The target was 4-oxalocrotonate tautomerase: MPSSLIEVRREYTPEQEVALIDAVHASLVAAFKIPEDDRFIRLASYAPHRMVNGLQPGAADSYTRVTIDCFAGRSIEAKRNLYRELADRLAVLGIERDQLSILLRESEPENWGSGGVPASDVDLGFEIRV

Starting nanobody, numbered sequentially along the chain: EVQLVESGGGQVETGGSLRLSCQASGSIESFDFLAWFRQRPGKEREFVATIMTVKDIKTYGSSVKGRFTISRDNAKSTVYLQMNSLKPEDTAVYYCYASTYLGRSWGQGTQVTVSS

Predicted starting complex, target first:
Amino acid sequence: MPSSLIEVRREYTPEQEVALIDAVHASLVAAFKIPEDDRFIRLASYAPHRMVNGLQPGAADSYTRVTIDCFAGRSIEAKRNLYRELADRLAVLGIERDQLSILLRESEPENWGSGGVPASDVDLGFEIRV
Amino acid sequence: EVQLVESGGGQVETGGSLRLSCQASGSIESFDFLAWFRQRPGKEREFVATIMTVKDIKTYGSSVKGRFTISRDNAKSTVYLQMNSLKPEDTAVYYCYASTYLGRSWGQGTQVTVSS
């Protein structure tokens, strides 16, 4: 049940914002094999002075951070696929590869609360197989 | 599935121009993005130009902005890349790209070589 946050410092139109969200979701579907309706994505837009690129001083407007929280257990191969999918799909929105920063945060199911209970207490109806 | 076929590549001198065409086997109006990518020798594939079909928003890579122009002709199901003021650094295989929310198609590529 991945949960994603997209952080940008460029002003996008509402149509482009939907496309950013769609790109992240489509990347997760392709690489992590999640169900298409398993869709939890937020977008935050910063004024340029509030989001800086530590690798490239004088930050490019296209600098973008994608933070994805997920259950632990996916293979390095699935993670490599995810990073490639994100890079390709976000590039058509004008986000160069060297301006895309991805952080994957893995945690155990007991650290995820939904409906007032840990996810470790529920049968999710699928396995993490990638 | 829509097939994409690029044409118009070739050899040109520094400062010259080329126009690339990408013919789709079906309508291009249903795609969300129409784009060109390139792969320079020894480099990863990189973004060149895109049209977001909603409101026809065009975006260019920093290395080509001001020199390249992306366009489309929906009636001909064709995407174009006009490349002006070409430099040796523009030597690459150029790929046409089209995508929807979950689907995407890549062309086979066309070689562009810019001589000194």

All structures and outcomes here were predicted by computer, not measured in an assay.

## Variant 1: M52R + R104T

The predicted interface for M52R + R104T was far worse than that of the baseline, the starting nanobody. M52 in CDR2 had packed against target E15 and Q16, while R104 in CDR3 had formed salt bridges with target E85 and D88. The variant could not be placed reliably, so its new contacts were unknown, and neither replacement could be blamed alone.

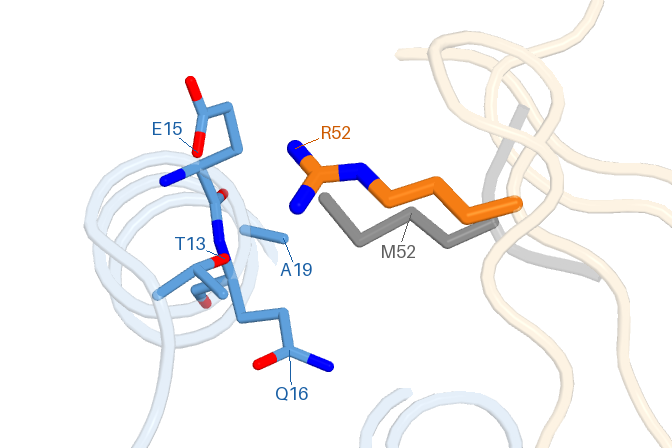
M52R overlaid on the baseline pose near target E15, Q16 and A19, with the old side chain gray, the new one orange and target residues blue. Each close-up shows one of several predicted models, with close polar atoms joined by dashes; the text goes by what most predictions agree on, which may be fewer bonds.

## Variant 2: F33Y + R104S

Judged against the baseline, F33Y + R104S had a looser modelled hold on the target. F33 in CDR1 had rested on a hydrophobic patch formed by target A19, V92 and L93. Tyrosine added a hydroxyl to that ring, while serine removed the charge and reach behind R104's salt bridges. No dependable pose emerged to show which mattered.

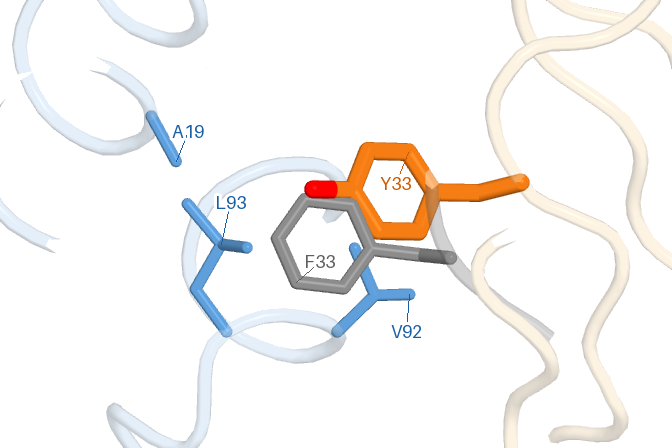
F33Y beside target A19, V92 and L93.

## Variant 3: F33Y + Y97A

In silico, F33Y + Y97A was expected to lower affinity sharply. Both F33 and CDR3's Y97 had touched target V92. Alanine removed an entire aromatic ring, plausibly leaving that valine less covered, although the complex was too uncertain to confirm this.

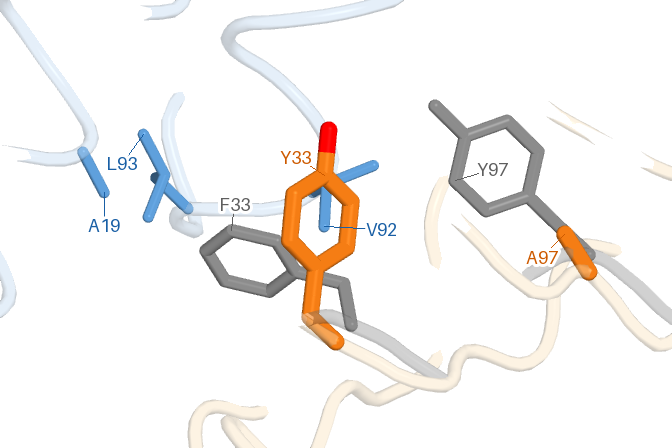
F33Y + Y97A with target A19, V92 and L93.

## Variant 4: F33S + T50I

The computed interface for F33S + T50I fell far below the baseline's. T50 in CDR2 had packed against target V92 and hydrogen-bonded to its backbone, a bond that isoleucine's side chain cannot make. Serine also took away F33's ring. Either loss could have disrupted the hydrophobic patch, but there was no trustworthy pose to inspect.

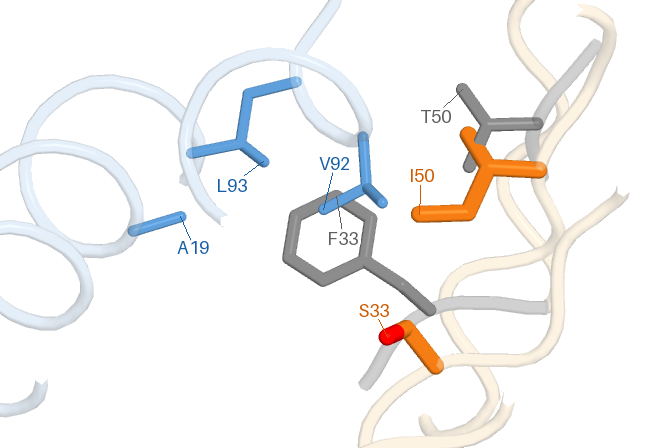
F33S + T50I near target A19, V92 and L93.

## Variant 5: F33Y + R104D

Compared with the baseline, F33Y + R104D was predicted to hold the target far more loosely. The binder's placement was unresolved, but aspartate put a negative charge where arginine had paired with target E85 and D88. Repulsion could explain why this fared worse than F33Y + R104S.

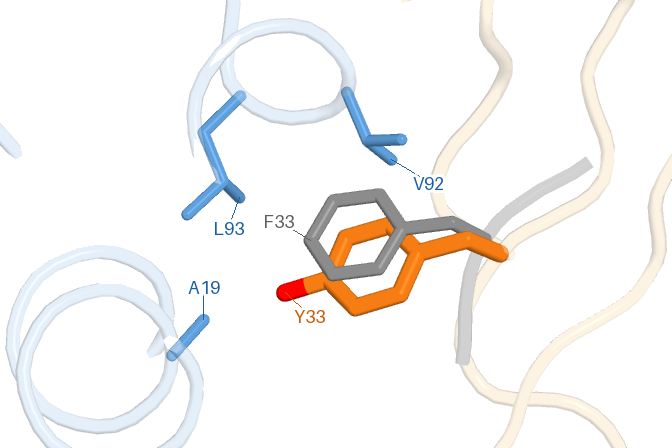
F33Y alongside target A19, V92 and L93.

## Variant 6: M52R + R104N

M52R + R104N was expected to reduce affinity greatly. Asparagine could not keep R104's salt bridges, and arginine put a bulkier, charged group where M52 had met target E15 and Q16. With no settled pose, the two effects could not be separated.

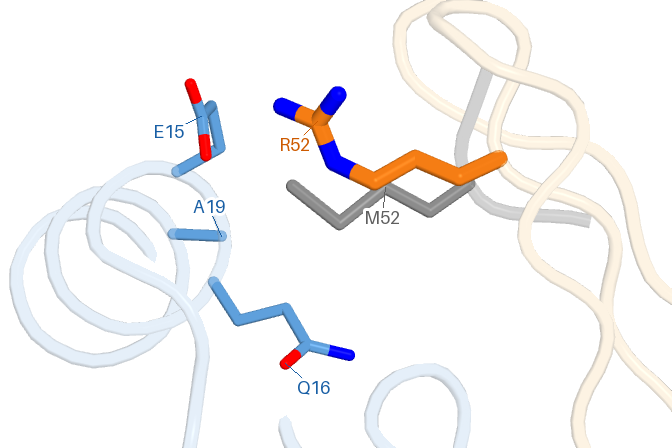
M52R overlaid on the baseline pose beside target E15, Q16 and A19.

## Variant 7: Y101M + L102Y

The predicted interface for Y101M + L102Y was about equal to the baseline's, and the pair was not kept. In CDR3, M101 retained Y101's packing against target D22 but lost its hydrogen bonds to target H25, R39 and R89. Y102 kept L102's contact with target E36, but not its packing against target A26 or its backbone bond to target R89.

Elsewhere, binder M52 gained a contact with target A19. The contacts did not readily explain why those losses cost so little.

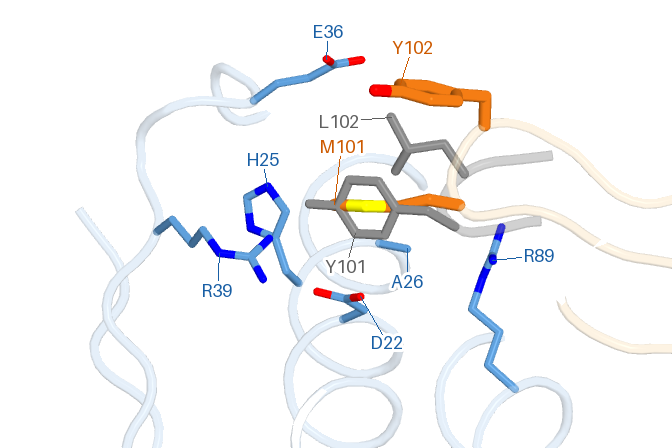
Y101M + L102Y with target D22, H25, A26, E36, R39 and R89.

## Variant 8: T50E + Y101H

Next to the baseline, T50E + Y101H had a much looser computed hold. Glutamate introduced a charge where T50 had lain against target V92, probably a poor match for a hydrophobic surface. Histidine shortened the side chain with which Y101 had reached target H25 and R39. Neither explanation could be checked against a reliable structure.

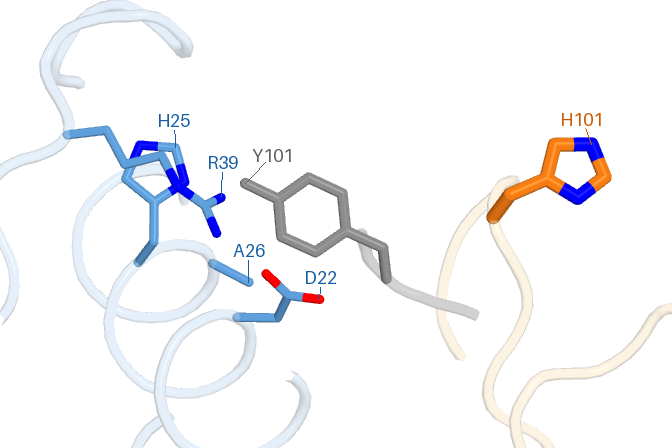
Y101H overlaid on the baseline pose near target D22, H25, A26 and R39.

## Variant 9: T100N + R104L

In silico, T100N + R104L left affinity about unchanged, so the baseline stayed. T100 in CDR3 had only grazed target R89, whereas N100 made a backbone hydrogen bond to it. L104 gave up the salt bridges but packed against target R89, removing a close approach between two positive charges.

Binder Y101 shifted its packing from target D22 to H25 and E36, while binder R45 and I57 lost contacts with target R97 and Q16, respectively. Gains and losses may have cancelled, suggesting that position 104 could do without a charge if other contacts compensated.

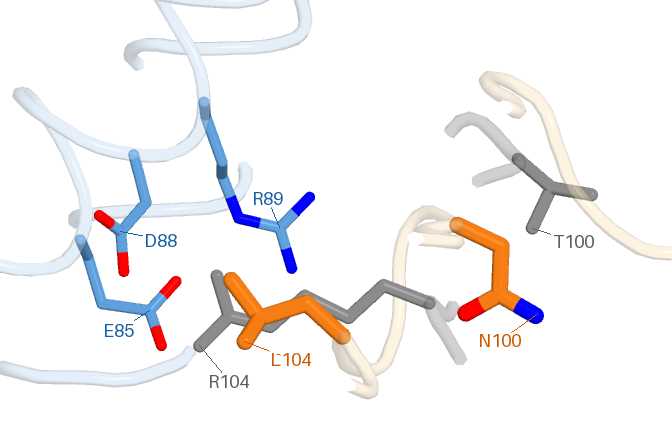
T100N + R104L beside target E85, D88 and R89.

## Variant 10: F33Y + M52K

The modelled interface for F33Y + M52K was better than the baseline's, and both replacements were carried forward. Y33 stayed against target V92 and L93 but no longer touched target A19. K52 gave up methionine's packing and made no consistent contact in this prediction.

Binder Y101, R104 and W106 gained packing against target H25, R89 and D88, respectively. Meanwhile, binder F47 lost target G94, and target E15 lost its contact with binder V54 and its salt bridge with binder K55. The benefit may have come from a shift toward the CDR3 side of the interface, though neither replacement could be credited alone. F33Y's earlier losses evidently depended on its partners.

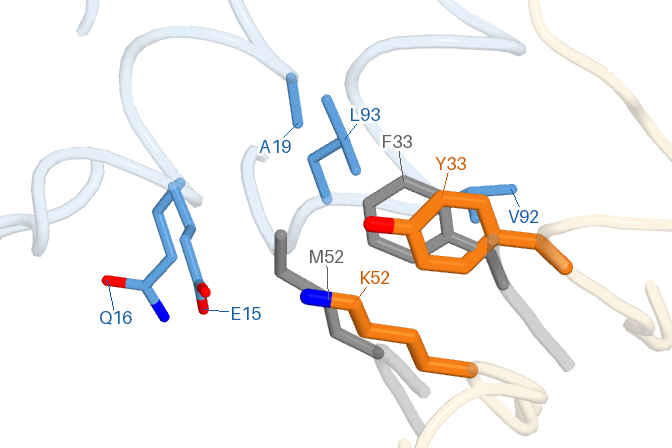
F33Y + M52K with target E15, Q16, A19, V92 and L93.

## Variant 11: S99L + G103S

Judged against the new baseline, S99L + G103S had a firmer predicted hold, and both CDR3 replacements were kept. S99 had made no stable contact, but L99 packed against target R89 and V92. G103 had brushed target R89, while S103 had no regular partner. Framework S62 also gained a backbone hydrogen bond to target E96.

Leucine extending the hydrophobic cover around target V92 was the simplest explanation, although it was not tested alone.

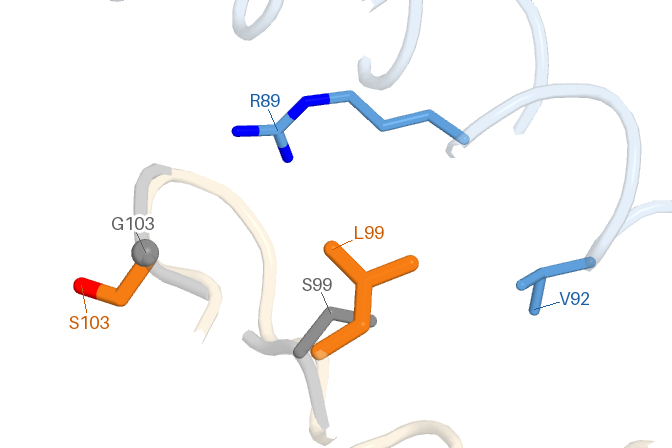
S99L + G103S near target R89 and V92.

## Variant 12: K52R + R104D

K52R + R104D was predicted to lower affinity steeply. In the updated baseline, K52 formed a salt bridge with target E15, which R52 preserved. R104 had paired with target E85 while lying near target R89. D104 reversed this, pairing with the arginine and facing the glutamate's like charge. The reversal was the likelier culprit, suggesting that one salt bridge could not simply stand in for another.

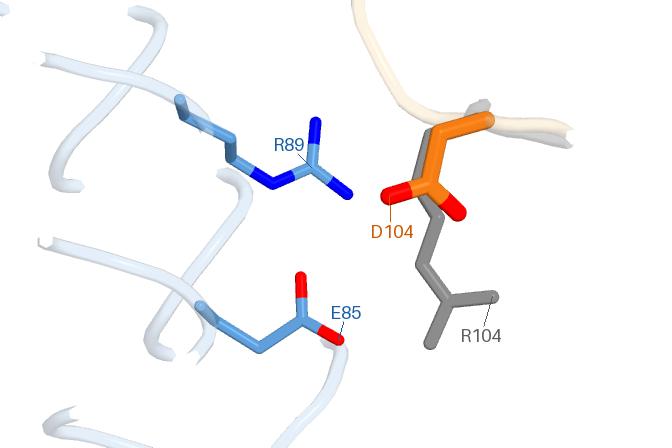
R104D with target E85 and R89.

## Variant 13: T50Y + K52H

The computed interface for T50Y + K52H was far poorer than the baseline's. Tyrosine may have been too large for T50's place against target V92, and mostly neutral histidine was unlikely to keep K52's salt bridge with target E15. The variant had no convincing pose in which to check either idea.

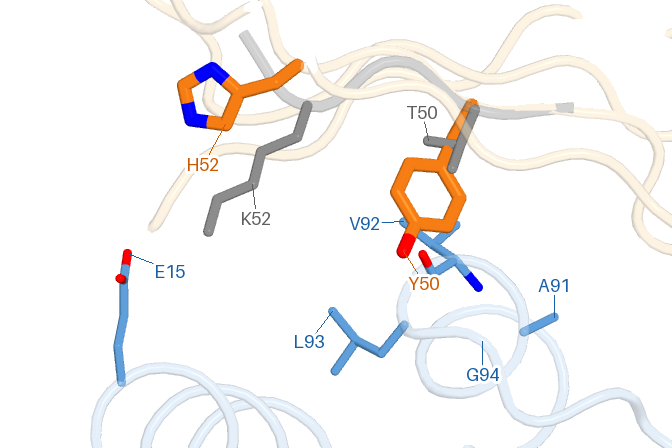
T50Y + K52H overlaid on the baseline pose near target E15, A91, V92, L93 and G94.

## Variant 14: Y97N + L102Y

Relative to the baseline, Y97N + L102Y had a far looser modelled hold. Y97 had packed against target V92, and L102 against target A26 and E36, but the new contacts could not be established. Because L102Y had been tolerated alongside Y101M, suspicion fell on losing the Y97 ring, as in the Y97A variant.

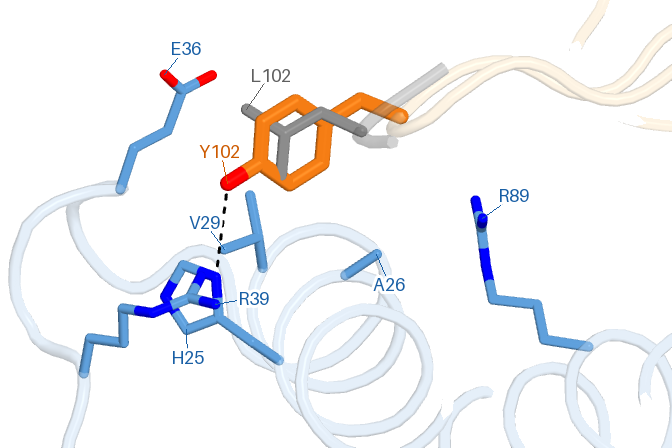
L102Y among target H25, A26, V29, E36, R39 and R89.

## Variant 15: L99I + S103M

In silico, L99I + S103M was expected to lower affinity. I99 only skimmed target R89 and V92, where leucine had packed, and M103 added just a glancing contact with target R89. Binder K52 lost its salt bridge with target E15, and binder S62 its bond to target E96. Isoleucine branches closer to the backbone than leucine, so shape probably mattered here as well as hydrophobicity.

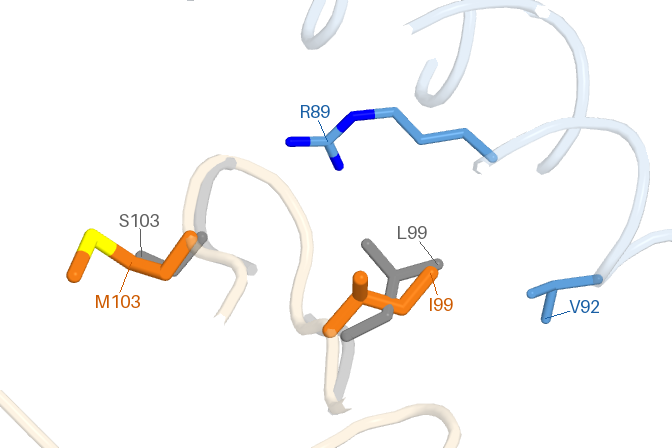
L99I + S103M beside target R89 and V92.

## Variant 16: L102F + R104N

The predicted interface for L102F + R104N was much worse than the baseline's. F102 kept leucine's contacts with target A26 and E36, added target H25 and V29, and made a backbone hydrogen bond to target R89. N104 reduced the salt bridge with target E85 to a hydrogen bond. The extra contacts did not explain the drop, but it fitted the losses seen whenever binder position 104 became short and polar.

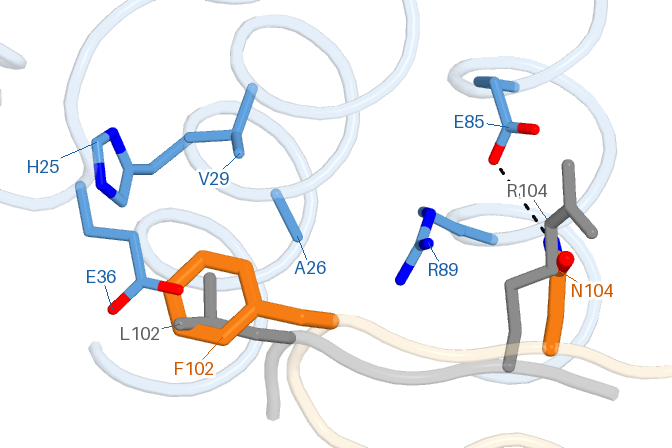
L102F + R104N with target H25, A26, V29, E36, E85 and R89.

## The best design and what the target favored

Variant 11 was the best overall, carrying F33Y + M52K + S99L + G103S. Its predicted interface was far better than the starting one and was modelled with moderate confidence.

Final sequence: EVQLVESGGGQVETGGSLRLSCQASGSIESFDYLAWFRQRPGKEREFVATIKTVKDIKTYGSSVKGRFTISRDNAKSTVYLQMNSLKPEDTAVYYCYALTYLSRSWGQGTQVTVSS

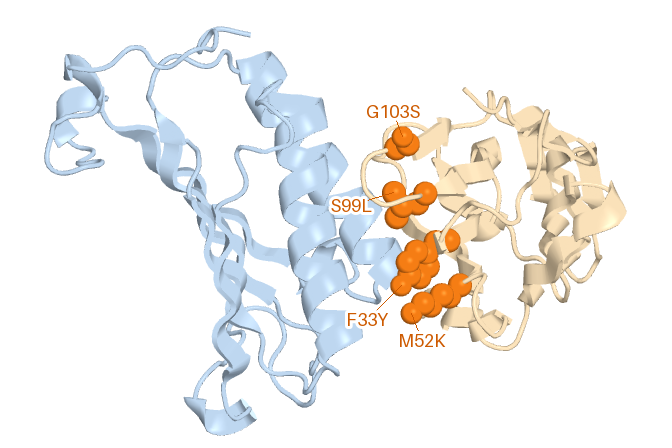
The whole final complex, with the target pale blue, the binder pale orange and the side chains changed from the start as orange spheres.

The predictions favored a hydrophobic cluster around target V92, built from binder Y33, F37, F47, T50, Y97 and L99. That meant aromatic rings at 33 and 97, a compact threonine at 50 and leucine at 99. Around this core, binder K52 paired with target E15, R104 with target E85, and R45 with target D88. Binder Y101 and L102 covered the surface around target D22, H25, A26 and E36, where another pair of large side chains was tolerated.

The predictions disfavored short polar or acidic residues at binder position 104, although leucine broke even there alongside T100N. They also went against variants that removed the ring at 33 or 97, put a larger or charged residue at 50, or used isoleucine at 99. Arginine and histidine at 52 appeared only in losing pairs. Since every variant changed two residues at once, these preferences for single positions remained inferences.